# Tuning a minibinder against a pyridoxamine 5'-phosphate oxidase family protein

The target was a pyridoxamine 5'-phosphate oxidase family protein from Thermoleophilia.

Target sequence: MSEEPKLPWEHVERRLRNSRSYWISTTRADGRPHAMPVWGVWRDGSLWFGTGQTSQKGRNLAAQPYVVAHLESADDVTILEGEVEIVRDPAVADPVLAAYAEKFSMDAREAGFDLASETGGALYRLTPMIVHAWLEGAFEQTQSRWEPPPR

Starting minibinder: GLKDLPQKKKEYALRIAFLTLPYFIPDFKDAAIRVKNFGKAAGLSLEDRIRIAHEVNQVLDERVRENKEEGGDLTVKEIVVELIEENEKELLS

A model of the two together, with the target as the first chain:
Amino acid sequence: MSEEPKLPWEHVERRLRNSRSYWISTTRADGRPHAMPVWGVWRDGSLWFGTGQTSQKGRNLAAQPYVVAHLESADDVTILEGEVEIVRDPAVADPVLAAYAEKFSMDAREAGFDLASETGGALYRLTPMIVHAWLEGAFEQTQSRWEPPPR
Amino acid sequence: GLKDLPQKKKEYALRIAFLTLPYFIPDFKDAAIRVKNFGKAAGLSLEDRIRIAHEVNQVLDERVRENKEEGGDLTVKEIVVELIEENEKELLS
């Protein structure tokens, strides 16, 4: 797809791995945008995060799973576009929860997380379909787009 | 403080925290931090805190499911309020 992104994918992955918080934009039932930061981990080509299923984010995601996520910096930009799904299979979830616990020094179950719960916190996986990145001070030399991003 | 209470009272307090904080605090990660800090301050073991969280989630999931199956229109917050009122009633009886 992309003929030649001007930033190495390694730059983008390092930024994603090293961030603690990620901005996630979701769509309300009436089409108005909603944005909130979440804690997350970048792993296996995906952004994983936990949030409440009954929160505004959780309700938005249940109705319409396509989102935009981005890092905090407007100077070293990373933007993900993709779909979100709840992950309930322990074989898939457990390594991610271990990485989460290490990164944040908190077992998600202490906070009420339960893979089986239909009302509480859930583990979500954002699978990027398009990624944009650039350095603001060097836009023409660094503008990059992946569709799809490397695995 | 809180850690000086009998085990049963510590567990009750944590159940209330699990029933309320995740659903009434808009920022989920802030709610998570508060629940963790509450459980640690109570001096409850990690195992006990995880068990209590699971039990609370099971009760809430069941009540939400029952409300839906019966054609009820209670929100999760309203169901949480009902559960809290029921627990207070049991303590006073």
């Amino acid at each position: 797809m992309s003929e030649e992104p001007k930033l190495p994918w390694e730059h983008v992955e390092r930024r994603l791995r090293n961030s603690r918080s990620y901005w996630i934009s979701t769509t309300r039932a009436d089409g108005r945008p909603h944005a909130m930061p979440v804690w997350g981990v970048w792993r296996d080509g995906s952004l994983w995060f936990g949030t409440g299923q009954t929160s505004q984010k959780g309700r938005n995601l249940a109705a319409q799973p396509y989102v935009v996520a981005h890092l905090e910096s407007a100077d070293d930009v990373t933007i993900l576009e993709g779909e979100v799904e709840i992950v309930r299979d322990p074989a898939v979830a457990d390594p991610v929860l271990a990485a989460y616990a290490e990164k944040f020094s908190m077992d998600a179950r202490e906070a009420g997380f339960d893979l089986a719960s239909e009302t509480g916190g859930a583990l979500y996986r954002l699978t990027p379909m398009i990624v944009h990145a650039w350095l603001e001070g060097a836009f023409e030399q660094t503008q990059s787009r992946w569709e799809p991003p490397p695995r | 403080g809180l850690k000086d209470l009998p085990q049963k009272k510590k567990e009750y307090a944590l159940r209330i925290a699990f029933l309320t904080l995740p659903y009434f605090i808009p920022d989920f990660k802030d709610a998570a931090i508060r629940v963790k800090n509450f459980g640690k301050a109570a001096g409850l073991s990690l195992e006990d805190r995880i068990r209590i969280a699971h039990e609370v989630n099971q009760v809430l999931d069941e009540r939400v499911r029952e409300n839906k199956e019966e054609g009820g229109d209670l929100t999760v917050k309203e169901i949480v309020v009902e559960l809290i009122e029921e627990n207070e009633k049991e303590l006073l009886s």

All structures and effects on binding described here were computed rather than measured.

## Trial 1: Lys36 to Arg

Lys36, on the binder's second helix, hydrogen-bonded to the backbone of target Ser105 and lay against Met106 and Glu110. Mutating it to Arg left predicted binding about the same, and the starting design remained the baseline. Arginine kept the packing but lost the hydrogen bond, which suggests that this bond was not essential.

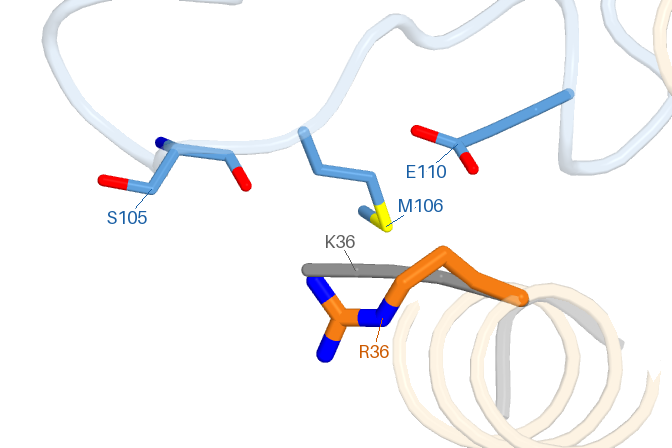
Lys36 to Arg, with the old side chain in gray, the new one in orange, and target Ser105, Met106 and Glu110 in blue. The close-ups each come from a single predicted structure, whose polar contacts are dashed; the description keeps to bonds found in a majority of the models.

## Trial 2: Leu60 to Glu

On the binder's third helix, Leu60 only grazed target Thr119. Its mutation to Glu was predicted to diminish binding sharply and was dropped. The glutamate did settle against Thr119, and binder Phe28 and Ala32 gained contact with target Ala111, but binder Phe18 left Ala111 and Gly112. These shifts hardly explain so large a loss; a partly buried, unpaired charge may have been the cost.

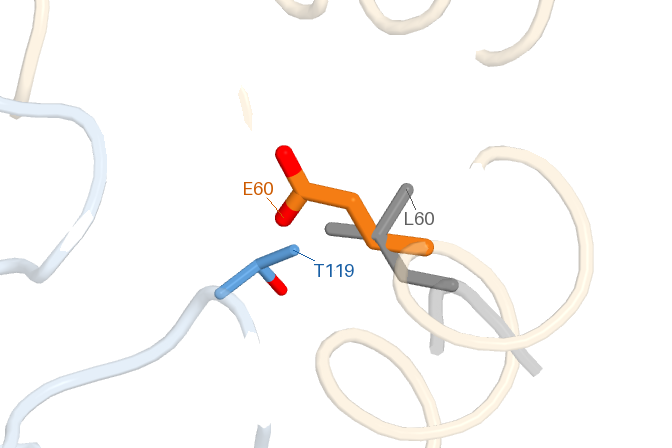
Leu60 to Glu, shown with target Thr119.

## Trial 3: Tyr23 to Trp

Tyr23, on the binder's first helix, rested on target Gly120. With Trp in its place, the design came out roughly level in the prediction, so the baseline stood. The larger ring lay against target Thr54 instead, apparently trading one contact for another of similar worth.

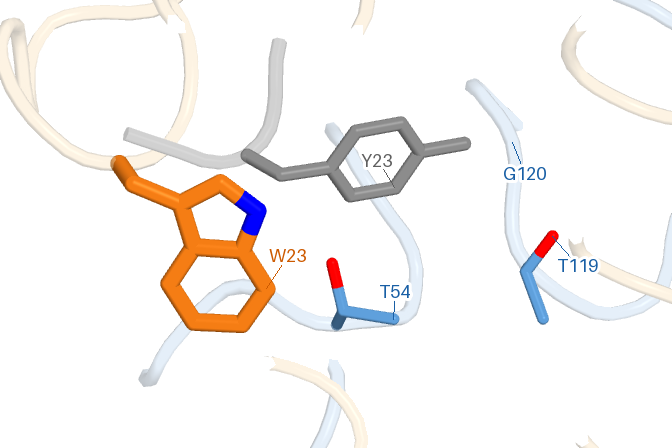
Tyr23 to Trp, shown with target Thr54, Thr119 and Gly120.

## Trial 4: Ala32 to Glu

Glu next replaced Ala32, a residue of the binder's second helix that just brushed target Met106 and Ala111. The predicted effect was negative, and alanine stayed. Glu32 made contact with Ala111, while binder Phe28 lost touch with target Gly121. A carboxylate probably suited these nonpolar neighbors poorly, and its bulk may have nudged the nearby ring.

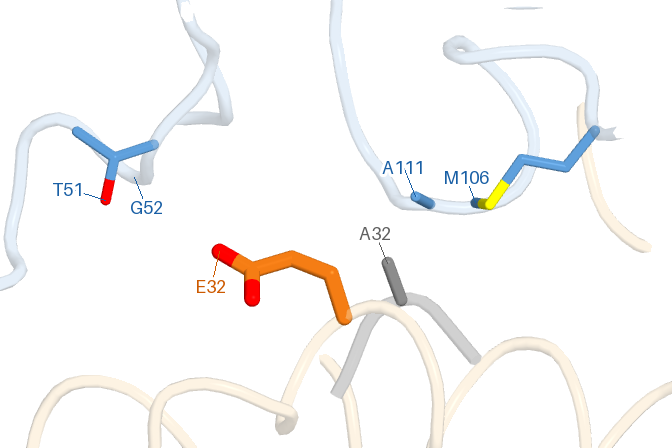
Ala32 to Glu, shown with target Thr51, Gly52, Met106 and Ala111.

## Trial 5: Val35 to Leu

One turn along the same helix, binder Val35 sat against target Ala111. Mutation to Leu had an essentially neutral predicted effect and was not carried forward. Leucine held the same contact, although binder Phe28 slipped off target Gly50. Either aliphatic side chain seemed adequate to cover the alanine.

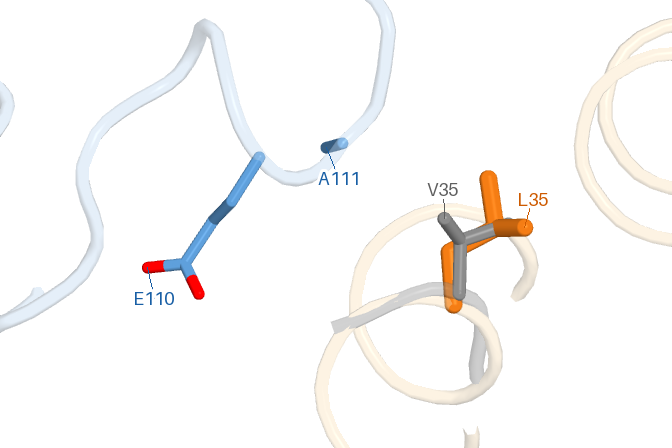
Val35 to Leu, shown with target Glu110 and Ala111.

## Trial 6: Lys29 to Thr

Lys29, early in the binder's second helix, lay against target Trp39. The Thr mutant came out behind in the prediction and was set aside. Threonine touched target Trp39, Tyr100 and Phe104, and binder Pro26 and Asp27 gained hydrogen bonds to the target, while binder Phe18 and Phe28 lost some packing. The added contacts evidently did not compensate. Lysine can lay its long chain and positive charge against an indole ring, which may be what threonine could not replace.

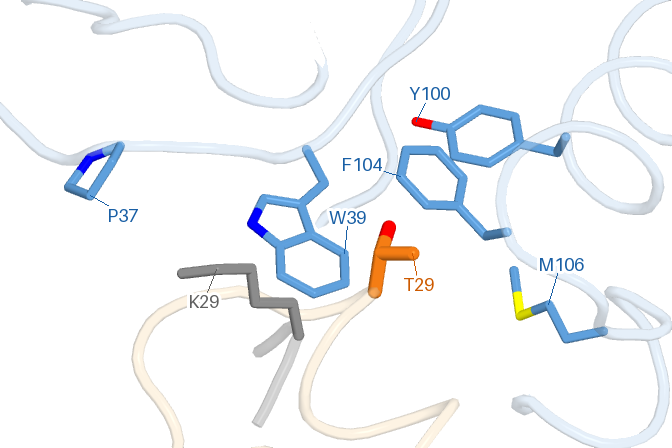
Lys29 to Thr, shown with target Pro37, Trp39, Tyr100, Phe104 and Met106.

## Trial 7: Phe18 to Tyr

Phe18, on the binder's first helix, covered target loop residues Glu110, Ala111 and Gly112. Adding a hydroxyl to make Tyr was predicted to boost binding, and this design became the baseline.

Tyr18 itself made no persistent contact with the target. Instead, binder Phe28 gained target Gly112 and Phe113 while leaving Gly52, and binder Ala32 closed onto Ala111. Binder Asn57 lost its hydrogen bond to the Gly112 backbone. The benefit was probably indirect, with the target loop fitting more closely around Phe28.

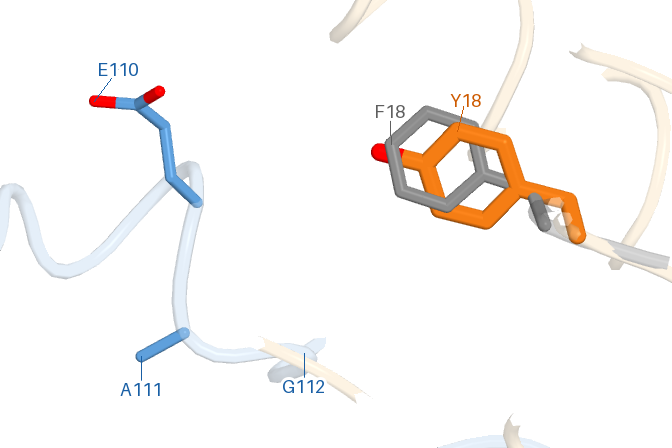
Phe18 to Tyr, shown with target Glu110, Ala111 and Gly112.

## Trial 8: Lys29 to Met

In the new baseline, binder Lys29 still leaned on target Trp39. With Met there, the design fell far behind in the prediction, and lysine was retained. The methionine could not be placed reliably, so no contacts explain the result. Since it approaches lysine in length, the missing charge is a reasonable suspect.

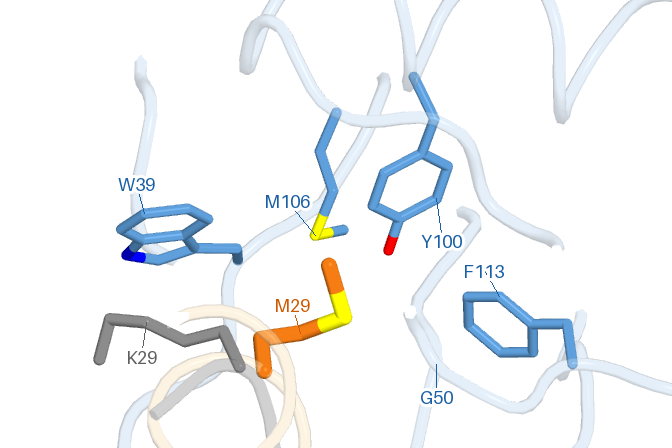
Lys29 to Met, shown with target Trp39, Gly50, Tyr100, Met106 and Phe113.

## Trial 9: Tyr23 to His

Binder Tyr23 now only skimmed target Thr54, Thr119 and Gly120. The His mutant came out ahead in the prediction, and His23 joined Tyr18 in the baseline. Histidine hydrogen-bonded to Thr54 and fitted against both Thr54 and Thr119. A compact ring with polar nitrogens seemed to suit these threonines better than tyrosine, whereas the larger tryptophan had earlier offered no advantage.

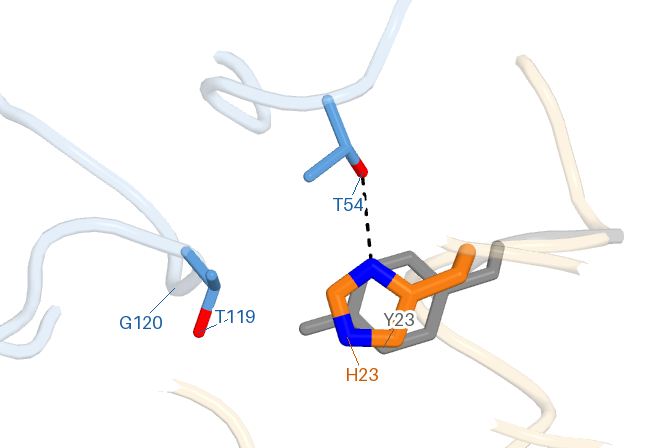
Tyr23 to His, shown with target Thr54, Thr119 and Gly120.

## Trial 10: Lys29 to Leu

This mutation put a branched hydrophobic residue, Leu, where binder Lys29 met target Trp39. The predicted effect was strongly negative, and the baseline was unchanged. Leucine had no dependable modelled position, but the outcome fitted the idea that hydrocarbon alone could not stand in for lysine.

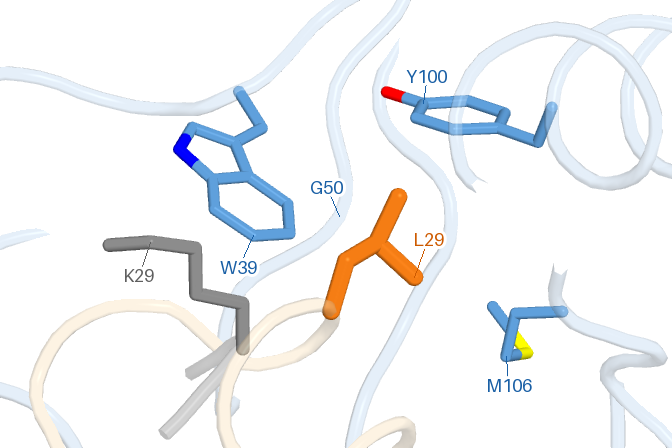
Lys29 to Leu, shown with target Trp39, Gly50, Tyr100 and Met106.

## Trial 11: Lys29 to Phe

Binder Lys29 was then mutated to Phe, whose ring could in principle stack on the lysine's partner, target Trp39. This was predicted to diminish binding greatly and was discarded. Again the placement was too uncertain to interpret. Small polar, flexible, branched and aromatic replacements had all lost ground, pointing to a need for lysine's charge, perhaps together with its reach.

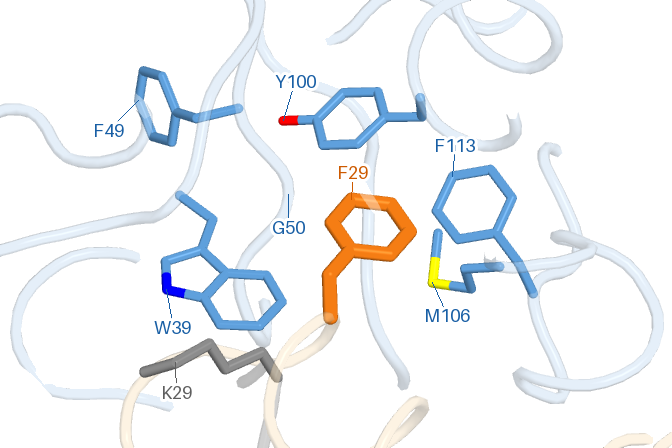
Lys29 to Phe, shown with target Trp39, Phe49, Gly50, Tyr100, Met106 and Phe113.

## Trial 12: Asn57 to Gln

Asn57, on the binder's third helix, hydrogen-bonded to target Asp114 and touched Ser117. Lengthening it to Gln put the design behind in the prediction, so asparagine stayed.

Glutamine still touched both residues, but its hydrogen bonds went to target Ser117 and Thr119. Binder Tyr18, Ile33 and Lys36 gained contacts, yet binder His23 lost its bond to target Thr54, and both His23 and Leu60 came away from Thr119. The longer amide may have reached Thr119 at its neighbors' expense.

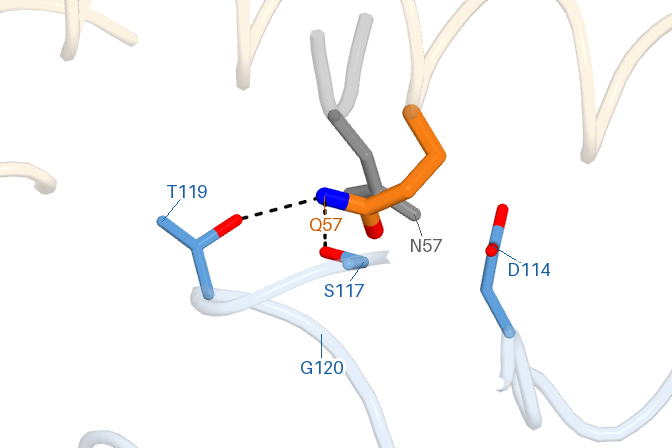
Asn57 to Gln, shown with target Asp114, Ser117, Thr119 and Gly120.

## Trial 13: Pro22 to Met

Pro22, in the binder's first helix, had no lasting contact with the target. Its mutation to Met was predicted to boost binding substantially, and Met22 entered the baseline.

The methionine only brushed target Gly112. Elsewhere, the backbone of binder Pro26 gained a hydrogen bond to target Lys57, binder His23 left Thr119, and binder Lys77 came near target Arg59. These contacts scarcely account for the size of the gain. Proline lacks the backbone NH that a helix uses for hydrogen bonding, so replacing it may have relaxed the helix and repositioned the following loop.

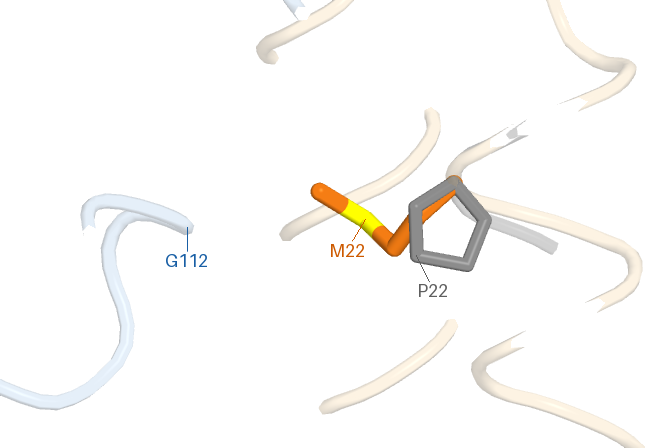
Pro22 to Met, shown with target Gly112.

## Trial 14: Phe28 to Asp

Phe28, on the binder's second helix, nestled among target Gly50, Thr51, Gly112, Phe113 and Gly121. Changing it to Asp had a negative predicted effect, and the mutation was not kept. Aspartate hydrogen-bonded to Thr51 and formed a salt bridge with target Lys57, but gave up the glycines and Phe113. Glycines leave the backbone open to a flat ring, and the new polar bonds apparently could not repay the loss of that packing.

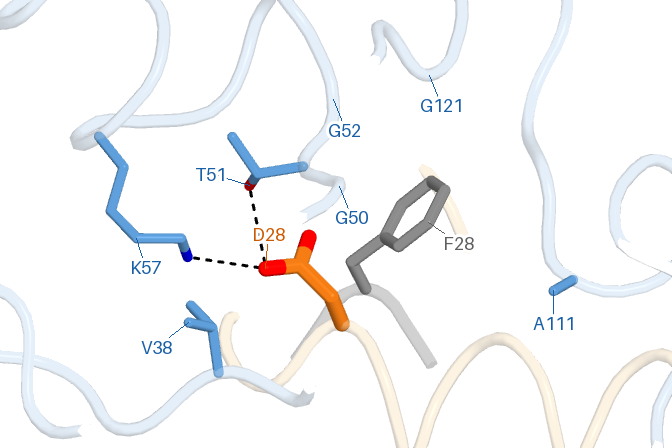
Phe28 to Asp, shown with target Val38, Gly50, Thr51, Gly52, Lys57, Ala111 and Gly121.

## Trial 15: Phe28 to Thr

Thr then replaced binder Phe28 in the same glycine-rich patch of the target. This design came out far behind in the prediction, leaving phenylalanine in place. Threonine hydrogen-bonded to target Thr51 and the Gly52 backbone, but of the ring's packing partners it kept only Thr51. Like aspartate, it probably left the site underfilled, and it had no salt bridge to soften the loss.

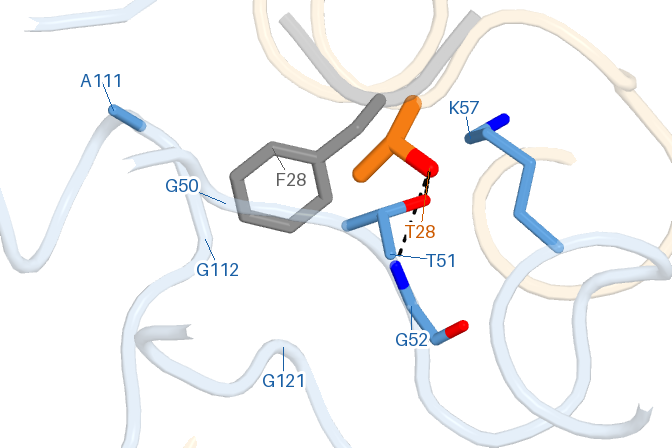
Phe28 to Thr, shown with target Gly50, Thr51, Gly52, Lys57, Ala111, Gly112 and Gly121.

## Trial 16: Lys77 to Ile

Lys77, on the binder's fourth helix, sat near another positive charge, target Arg59. Mutation to Ile made little difference to predicted binding, and the baseline held. Isoleucine removed the pairing of like charges and made only glancing contact with target Thr54. Any repulsion was perhaps already weak, as it often is between flexible side chains in water.

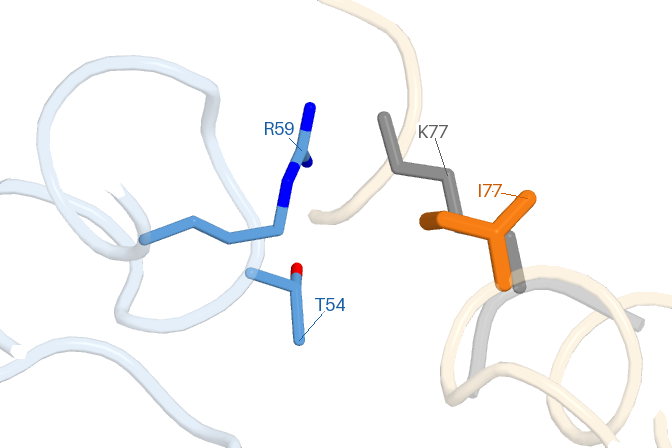
Lys77 to Ile, shown with target Thr54 and Arg59.

## The final design and what the target wants

The best design combined Phe18 to Tyr, Pro22 to Met and Tyr23 to His, and came out far ahead of the start in the prediction, with a confidently modelled interface.

Final sequence: GLKDLPQKKKEYALRIAYLTLMHFIPDFKDAAIRVKNFGKAAGLSLEDRIRIAHEVNQVLDERVRENKEEGGDLTVKEIVVELIEENEKELLS

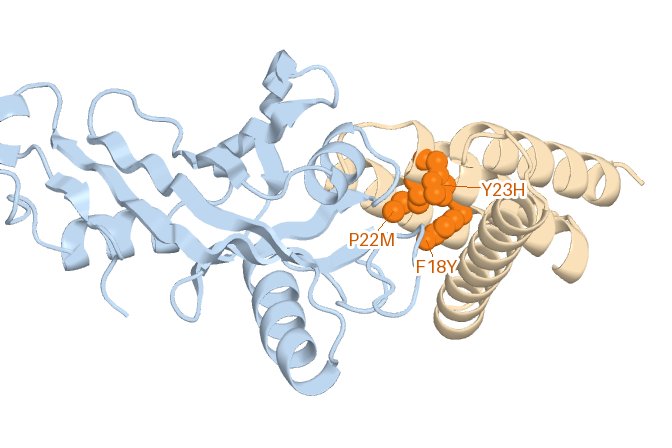
The whole final complex, with the target in pale blue, the binder in pale orange and the side chains that differ from the start as orange spheres.

On the binder's second helix, the predictions favored an aromatic ring at position 28, against target Phe113 and the surrounding glycines, and lysine at 29, against target Trp39. Alanine was preferred to glutamate at 32, facing target Ala111. On the first helix they favored histidine at 23, bonded to target Thr54, along with tyrosine at 18 and methionine at 22, both of which seemed to act indirectly.

The binder's third helix followed the target loop from Arg109 to Thr119. Here the predictions preferred the short amide of Asn57 beside target Asp114 and the nonpolar Leu60 beside target Thr119. Binder Arg49 formed a salt bridge with target Glu110, binder His54 hydrogen-bonded to Asp114, and binder Asp61 bonded to the stretch from Ser117 to Thr119, although none of these was tested by mutation.

The substitutions tried at binder positions 35, 36 and 77 mattered little. The predictions argued against glutamate at 32 or 60, uncharged replacements at 29, a longer amide at 57 and small polar residues at 28, even when those changes brought new contacts.